Side-chain changes in a nanobody modelled against the colicin E5 immunity protein

The starting design is a 124-residue nanobody that sits against the bacterial colicin E5 immunity protein mainly through its CDR3 loop. All structures and outcomes here come from computational prediction, not from an assay.

Target sequence: MNTRVDRNKRYENFILFFELDGNSVMKLSSSAAIDVCKECTRREMYVWRIEGGIWHNPGFEARIDCIWDSCFNPKSNSNPSLEYNNRLAEEFVKEEMDSYDVFIVTIYKENLS

Starting nanobody: QVQLVESGGGLVQAGGSLRLSCAASRYVTSPRTMAWFRRAPGKEREFVAAIRGYDGSTYYADSVKGRFTISRDHAKNTVSLQMNSLRPEDTAVYYCAITRLSRVVTDPEYYRYWGQGTRVTVSA

Predicted complex (target, then binder):
């Protein structure tokens, strides 16, 4: 369990996602989630999934109708480019941020097979 | 905002055919899975068919396999449902829907955007 991420906080600063190991657990503002997607491209990381919802300050109401996942398959020879994949993730947040205001970002890890 | 508009519904005799169409608004930039659901009077929405956006693979409810065909036109950002050998139990309001999941899910709660529906009535 990651104890460095405050479960009762929505993070505005995307840098903390990487510094605190926010993968799959950190609740991000829409602007922070967008910036995480952009930074993932620079760091050569695949965004794997984004889960959105409503922030009740505190409290995350997950919305299963606000889930995006990657088509990336580590066993496939035909995957989307990292830049294209992460741009789709970024666009998802931009399209959903009018309705939802908190997002959890999951990055691909090699040991998920 | 995403807007989905269905068309092609109507009244048809059993054994007949209809083709439904769903046009997505220009605000839908990267739909991952597009699906048709239906709701008969007094029943919950049920899954009919879906097409995965990334590879075009198709999935059907058992009740419509072999009779219905889903297809997609990438250039027009539309999805269609060809319904053949229609039966009175196919009578329902038909909805198109999209999710950003790359896989097909049959639970309507995973679908973020929905059309207003088009009515299909199949007379005996």
């Amino acid at each position: 369990m990651n104890t460095r991420v405050d479960r009762n906080k929505r993070y505005e600063n995307f840098i903390l996602f990487f510094e605190l190991d926010g993968n799959s657990v950190m609740k991000l503002s829409s602007s922070a989630a967008i910036d995480v997607c952009k930074e993932c491209t620079r760091r050569e990381m695949y965004v794997w999934r984004i889960e959105g919802g409503i922030w009740h300050n505190p409290g995350f109401e997950a919305r299963i109708d606000c889930i995006w996942d990657s088509c990336f398959n580590p066993k496939s020879n035909s995957n989307p480019s990292l830049e294209y994949n992460n741009r789709l993730a970024e666009e998802f947040v931009k399209e959903e941020m009018d309705s939802y205001d908190v997002f959890i970002v999951t990055i691909y890890k090699e040991n998920l097979s | 905002q995403v807007q989905l508009v269905e068309s092609g519904g109507g009244l048809v005799q059993a054994g007949g055919s209809l083709r439904l169409s769903c046009a997505a608004s220009r605000y839908v930039t990267s739909p991952r899975t597009m699906a048709w659901f239906r709701r008969a009077p007094g029943k919950e929405r049920e899954f009919v068919a879906a097409i995965r956006g990334y590879d075009g693979s198709t999935y059907y409810a058992d009740s419509v396999k072999g009779r219905f065909t889903i297809s997609r036109d990438h250039a027009k950002n539309t999805v269609s449902l060809q319904m053949n050998s229609l039966r009175p139990e196919d009578t329902a309001v038909y909805y198109c829907a999209i999710t950003r999941l790359s896989r097909v899910v049959t639970d309507p709660e995973y679908y973020r955007y929905w059309g207003q529906g088009t009515r299909v009535t199949v007379s005996a």

Numbering runs sequentially along each chain, without an antibody scheme. In CDR3, Arg100 lies against target Trp68 and Phe92 and pairs with Glu95, Leu101 meets target Ile67, and Ser102 hydrogen-bonds to target Asp69. Binder Glu109 and Tyr110 rest on target Ile64, while Arg112 and Tyr113 engage target Glu96. Thr29 in CDR1 reaches target Glu95, and Tyr54 in CDR2 touches target Cys71. Each variant is made from, and compared with, the best design so far, called the reference. All changes are in the binder.

The first variant changes Arg32 to His, Arg103 to Ala, Tyr111 to Asn and Arg112 to Ile, and is predicted to be strongly deleterious. No reliable pose emerges. Isoleucine cannot reproduce the salt bridge from Arg112 to target Glu96 or its hydrogen bond to Ser99. That is a plausible cause, since the other replaced residues hardly engage the target, but it is not isolated.

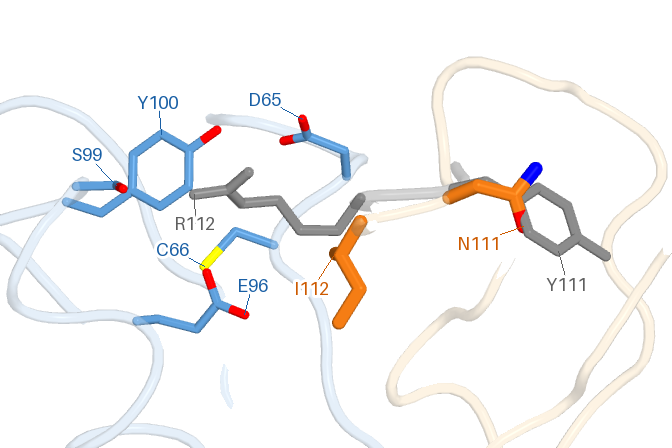
Arg112 to Ile and Tyr111 to Asn are overlaid on the reference pose near target Asp65, Glu96 and Ser99, with old side chains gray, new ones orange and target residues blue. In every panel, a dashed line is a polar contact in that particular model; the discussion ignores those that don't recur across predictions.

Changing Thr29 to Phe, Tyr54 to Phe, Leu101 to Ser and Tyr110 to Val is predicted to destabilize the complex greatly. The binder's placement becomes uncertain. The smaller side chains at 101 and 110 may leave target Ile67 and Ile64 poorly covered, and Phe29 has no hydroxyl to offer target Glu95.

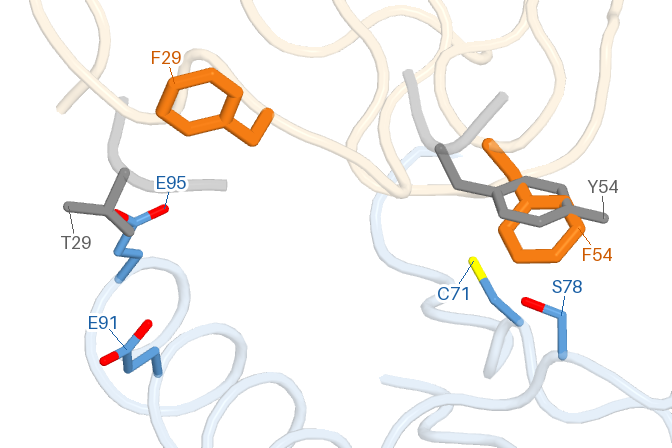
Tyr54 to Phe and Thr29 to Phe appear with target Cys71, Ser78, Glu91 and Glu95.

Ser102 to Arg, Arg103 to Tyr, Glu109 to Met and Tyr111 to His are together predicted to be very harmful. In the reference, the small Ser102 fits against target Asp69 and Cys71. Arginine may be too long for that site, although there is no dependable pose to confirm it.

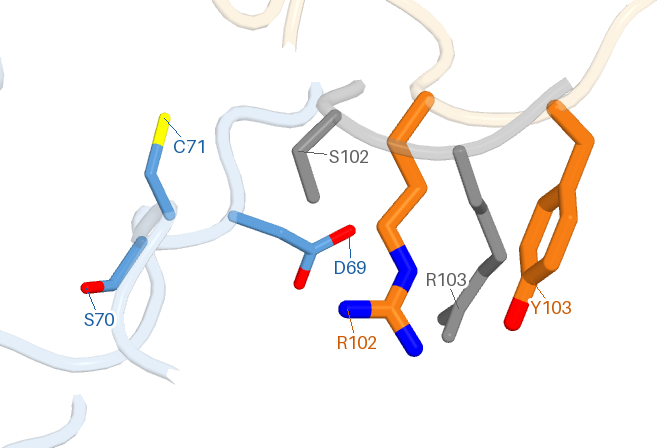
Ser102 to Arg and Arg103 to Tyr are shown beside target Asp69, Ser70 and Cys71.

Leu101 to Arg alone is predicted to be neutral, and the reference stays. Arginine keeps the contact with target Ile67, as its hydrocarbon stem allows, and adds a salt bridge to Asp69. Binder Ser102 now leans on that aspartate but loses a hydrogen bond to it, so gain and loss may cancel.

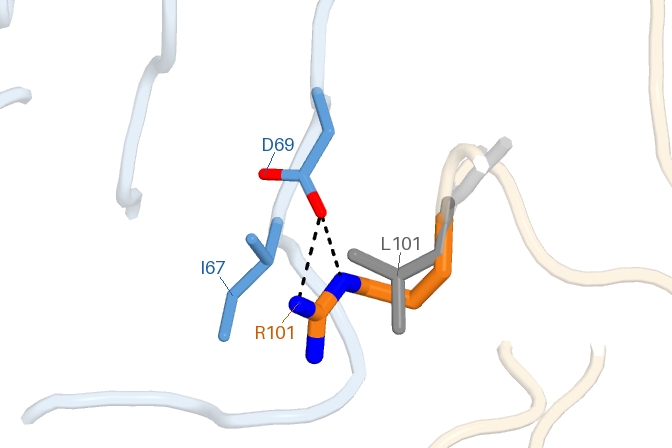
Leu101 to Arg is shown with target Ile67 and Asp69.

Leu101 to Lys is predicted to be strongly deleterious, and leaves no convincing arrangement of the complex. Positive charge alone therefore seems insufficient here. Lysine may match neither leucine's branched surface against target Ile67 nor arginine's broad, flat pairing with Asp69.

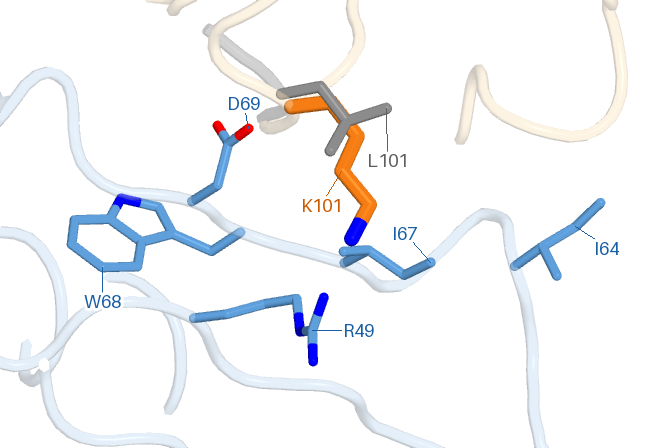
Leu101 to Lys is overlaid on the reference pose near target Arg49, Ile67 and Asp69.

A variant with Arg100 to Asn, Leu101 to Phe, Glu109 to Phe and Tyr110 to Lys is predicted to be highly harmful. Its pose is unresolved. Asparagine is probably too short to cover target Trp68 and Phe92 and also reach Glu95, but the side chains facing target Ile67 and Ile64 change too.

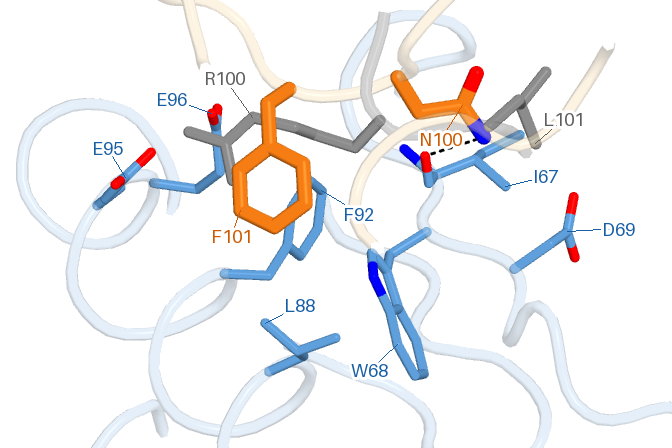
Arg100 to Asn and Leu101 to Phe appear among target Ile67, Trp68, Phe92 and Glu95.

Tyr27 to Phe, Leu101 to Phe, Tyr111 to Arg and Tyr113 to Ala are predicted to destabilize the complex severely. Alanine cannot make the hydrogen bond from Tyr113 to target Glu96, and a rigid ring replaces the leucine beside target Ile67. Without a trustworthy pose, both remain only possible causes.

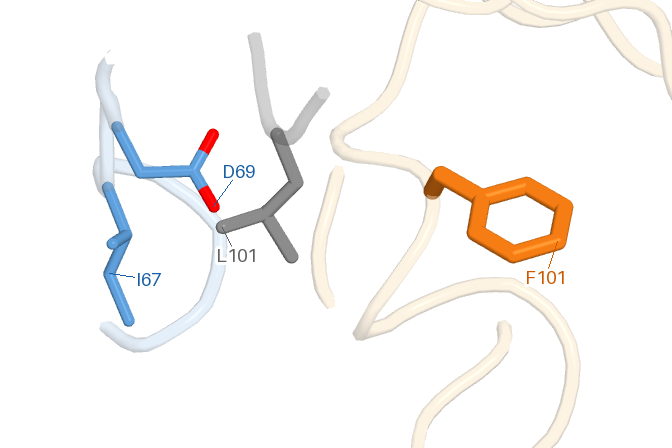
Leu101 to Phe is laid onto the reference pose beside target Ile67 and Asp69.

Combining Thr29 to Ala, Ser102 to Arg, Glu109 to Asp and Tyr110 to Trp is predicted to be very deleterious. The binder finds no settled position. The variant removes hydroxyls that bond to target Glu95 and Asp69, reshapes the cover over target Ile64, and again risks crowding at 102.

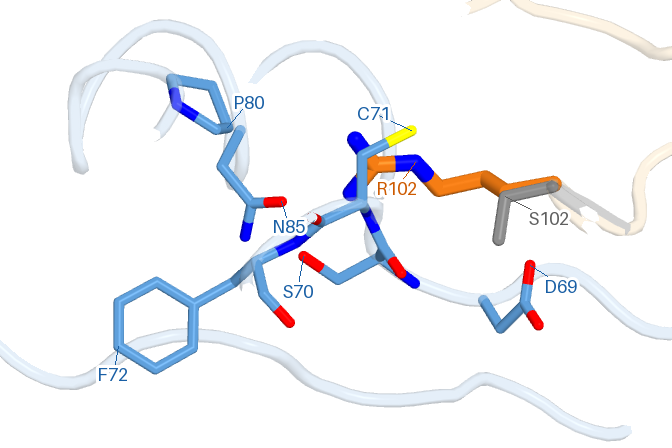
Ser102 to Arg is overlaid on the reference pose among target Asp69, Ser70, Cys71 and Phe72.

For Ser102 to Thr, Arg103 to Ser, Glu109 to Ala and Tyr110 to Val, the predicted effect is strongly harmful. No clear pose is obtained. Threonine keeps a hydroxyl but adds a methyl near target Asp69, while the shorter residues at 109 and 110 offer less surface to target Ile64. Either could contribute.

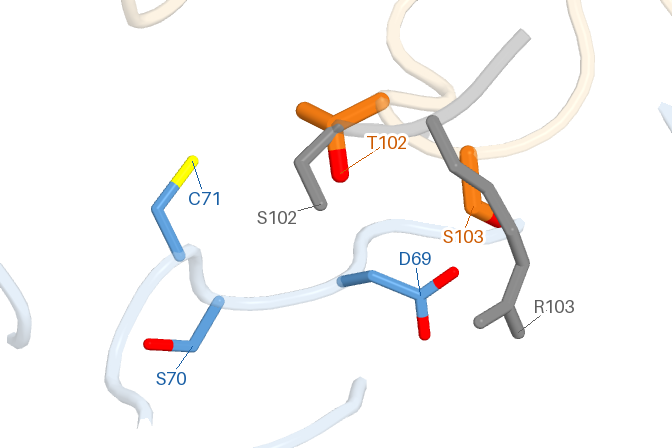
Ser102 to Thr and Arg103 to Ser are drawn with target Asp69, Ser70 and Cys71.

Leu101 to His is predicted to destabilize the complex greatly, leaving its geometry in doubt. The polar, usually uncharged ring may be a poor substitute for leucine against target Ile67, while lacking arginine's reach and charge for Asp69.

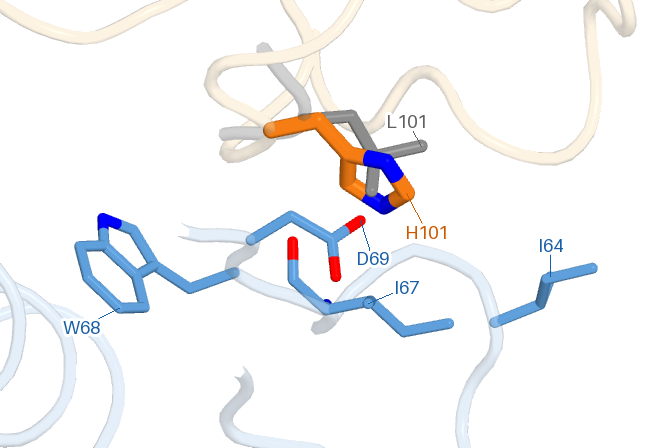
Leu101 to His appears with target Ile64, Ile67, Trp68 and Asp69.

Thr29 to Pro, Ser30 to Ile, Leu101 to Arg and Glu109 to Ala are together predicted to be beneficial, and this variant becomes the reference. Ile30 rests against target Glu91, which serine only grazes. Arg101 keeps the contact with target Ile67 and pairs with Asp69, despite approaching the like-charged target Arg49, and Ala109 still meets target Ile64. Pro29 gives up the hydrogen bond to target Glu95, and binder Ser102 exchanges its hydrogen bonds to Asp69 for simple contact. Since Arg101 alone is neutral, the gain presumably involves the other changes, perhaps the added surface of Ile30, but none is isolated.

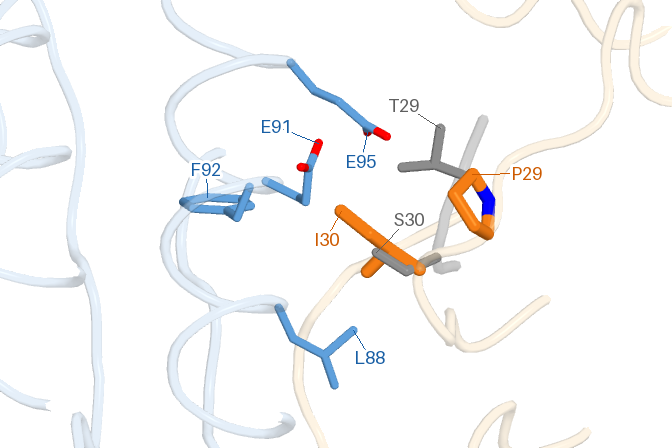
Ser30 to Ile and Thr29 to Pro are shown with target Leu88, Glu91, Phe92 and Glu95.

On this reference, Arg52 to Asn, Ser102 to Lys, Tyr111 to Ala and Tyr113 to Arg are predicted to be highly deleterious. The complex cannot be modelled with confidence. Lysine may disrupt the hydrogen bond that Ser102 now makes to the backbone of target Ser70, and the tyrosine that bonds to target Glu96 is also gone.

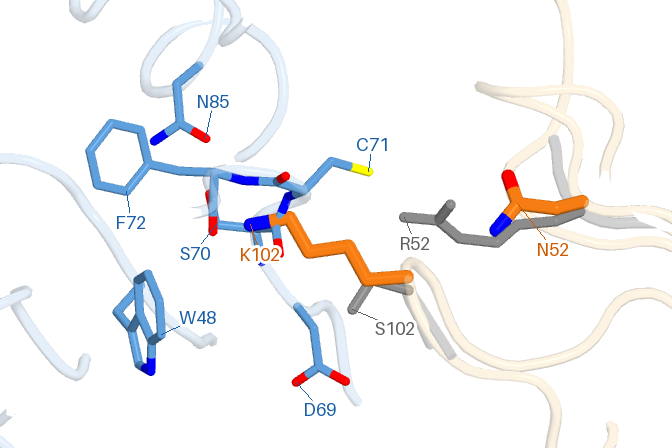
Ser102 to Lys and Arg52 to Asn are overlaid on the reference pose near target Asp69, Ser70 and Cys71.

Arg112 to Lys is predicted to be very harmful. Yet lysine retains the salt bridge to target Glu96, the hydrogen bond to Ser99 and the packing against target Asp65 and Tyr100. The contacts do not explain the loss, though arginine's planar end group may make them with better geometry.

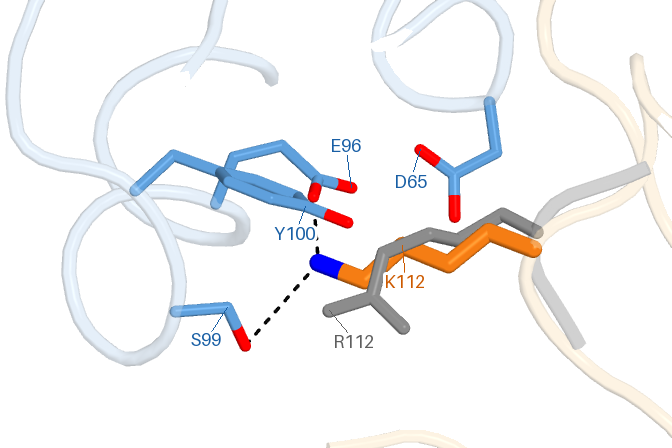
Arg112 to Lys is drawn with target Asp65, Glu96, Ser99 and Tyr100.

Ser102 to Ile is predicted to destabilize the complex strongly. Isoleucine still touches target Asp69 and Cys71, but the hydrogen bond to the Ser70 backbone disappears. This isolated change suggests that the site needs a small polar group, for which hydrophobic bulk is no substitute.

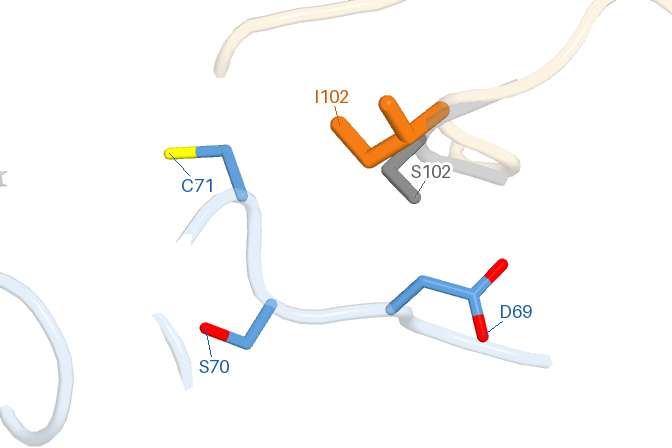
Ser102 to Ile appears beside target Asp69, Ser70 and Cys71.

Changing Pro31 to Arg, Arg52 to Ile, Tyr54 to Val and Ser102 to His is predicted to be severely deleterious, with no credible pose. In the reference, Pro31 lies on target Leu88, and Tyr54 touches target Cys71 and bonds to the Ser78 backbone. A charge beside leucine, the loss of tyrosine's reach and a ring at 102 could each interfere.

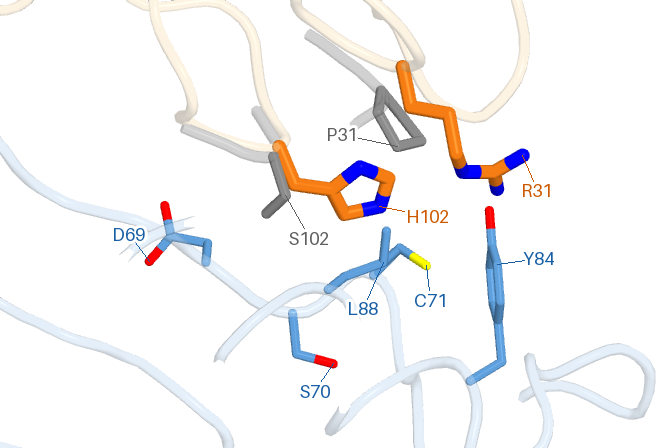
Ser102 to His and Pro31 to Arg are shown with target Asp69, Cys71, Tyr84 and Leu88.

Arg100 to Tyr is predicted to be helpful and is carried into the reference. The binder's new tyrosine keeps the contacts with target Trp68 and Phe92, also lies against Glu96, and replaces the salt bridges to Glu95 and Glu96 with hydrogen bonds. Binder Ser102 regains its hydrogen bonds to target Asp69. A ring with a polar tip appears to suit this aromatic patch with its acidic rim.

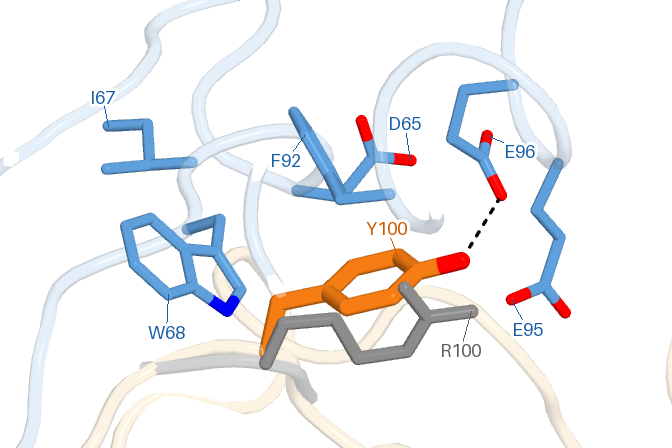
Arg100 to Tyr is drawn among target Trp68, Phe92, Glu95 and Glu96.

Tyr54 to Arg, Arg101 to Leu, Ser102 to Arg and Tyr113 to His are predicted to be strongly harmful as a set. The binder is no longer placed reliably. Leucine forfeits the salt bridge to target Asp69, and the other changes replace residues that hydrogen-bond to target Asp69, Ser70, Ser78 and Glu96, so the damage may be shared.

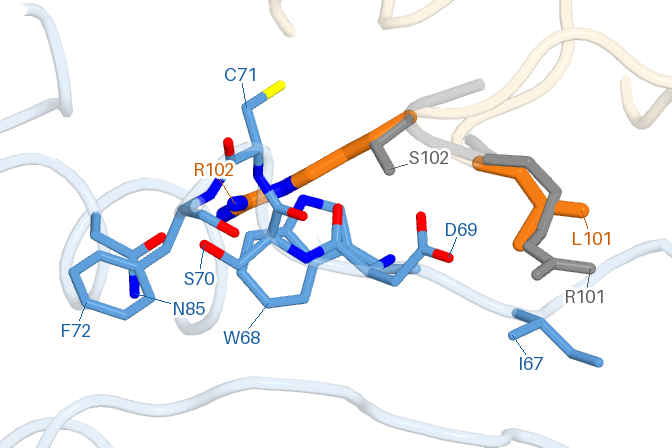
Ser102 to Arg and Arg101 to Leu are overlaid on the reference pose near target Ile67, Asp69 and Cys71.

Arg101 to Glu is predicted to be highly deleterious. The packing on target Ile67 and salt bridge to Asp69 give way to a hydrogen bond between the backbones of Glu101 and Asp69. Binder Ser102 also loses its hold on target Ser70 and Cys71. Repulsion between the acidic side chains probably unsettles this stretch of CDR3.

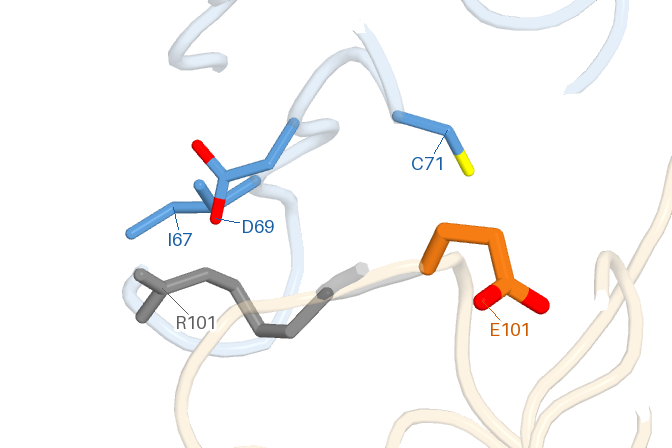
Arg101 to Glu is shown with target Ile67, Asp69 and Cys71.

Thr33 to Val in CDR1 is predicted to destabilize the complex greatly. Neither residue makes lasting contact with the target, but the pose shifts: binder Ser102 loses its backbone hydrogen bond to target Asp69, and Arg112 its packing against target Glu96. The effect seems indirect, perhaps because the threonine hydroxyl supports the binder's loops.

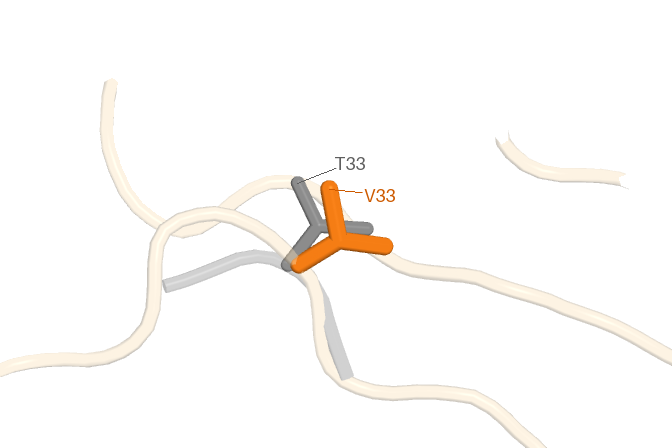
Thr33 to Val is shown with the earlier binder laid onto the new pose and no target residue near enough to draw.

The best design carries Thr29 to Pro, Ser30 to Ile, Arg100 to Tyr, Leu101 to Arg and Glu109 to Ala. Together these are predicted to stabilize the complex greatly relative to the start, and the interface is modelled with confidence.

Final nanobody: QVQLVESGGGLVQAGGSLRLSCAASRYVPIPRTMAWFRRAPGKEREFVAAIRGYDGSTYYADSVKGRFTISRDHAKNTVSLQMNSLRPEDTAVYYCAITYRSRVVTDPAYYRYWGQGTRVTVSA

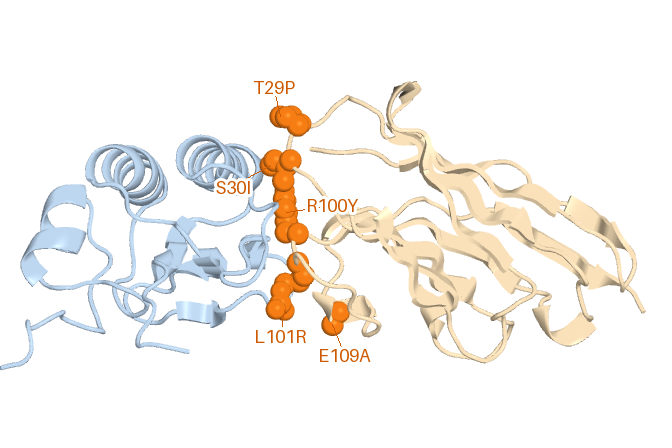
The whole final complex shows the target in pale blue and the binder in pale orange, with side chains that differ from the start as orange spheres.

Against this target, the predictions favor a CDR3 that joins the strand from Ile67 to Asp69 with the helix bearing Phe92, Glu95 and Glu96. Binder position 100 does best with tyrosine, which combines aromatic packing with hydrogen bonds. Position 101 accepts leucine or arginine over target Ile67, position 102 favors serine, and position 112 favors arginine at target Glu96. Binder Tyr54, Tyr110 and Tyr113 meet target Cys71, Ile64 and Glu96 respectively, though their importance is tested only in combinations. In CDR1, nonpolar Ile30 and Pro31 cover the target helix, and Arg32 pairs with its Glu95.

The predictions disfavor bulk at binder position 102, lysine, histidine or glutamate at 101, and lysine at 112. They also favor keeping Thr33, even though it lies outside the contact surface. Although the site is acidic, the shape and hydrogen bonding of a side chain appear to matter more than positive charge alone.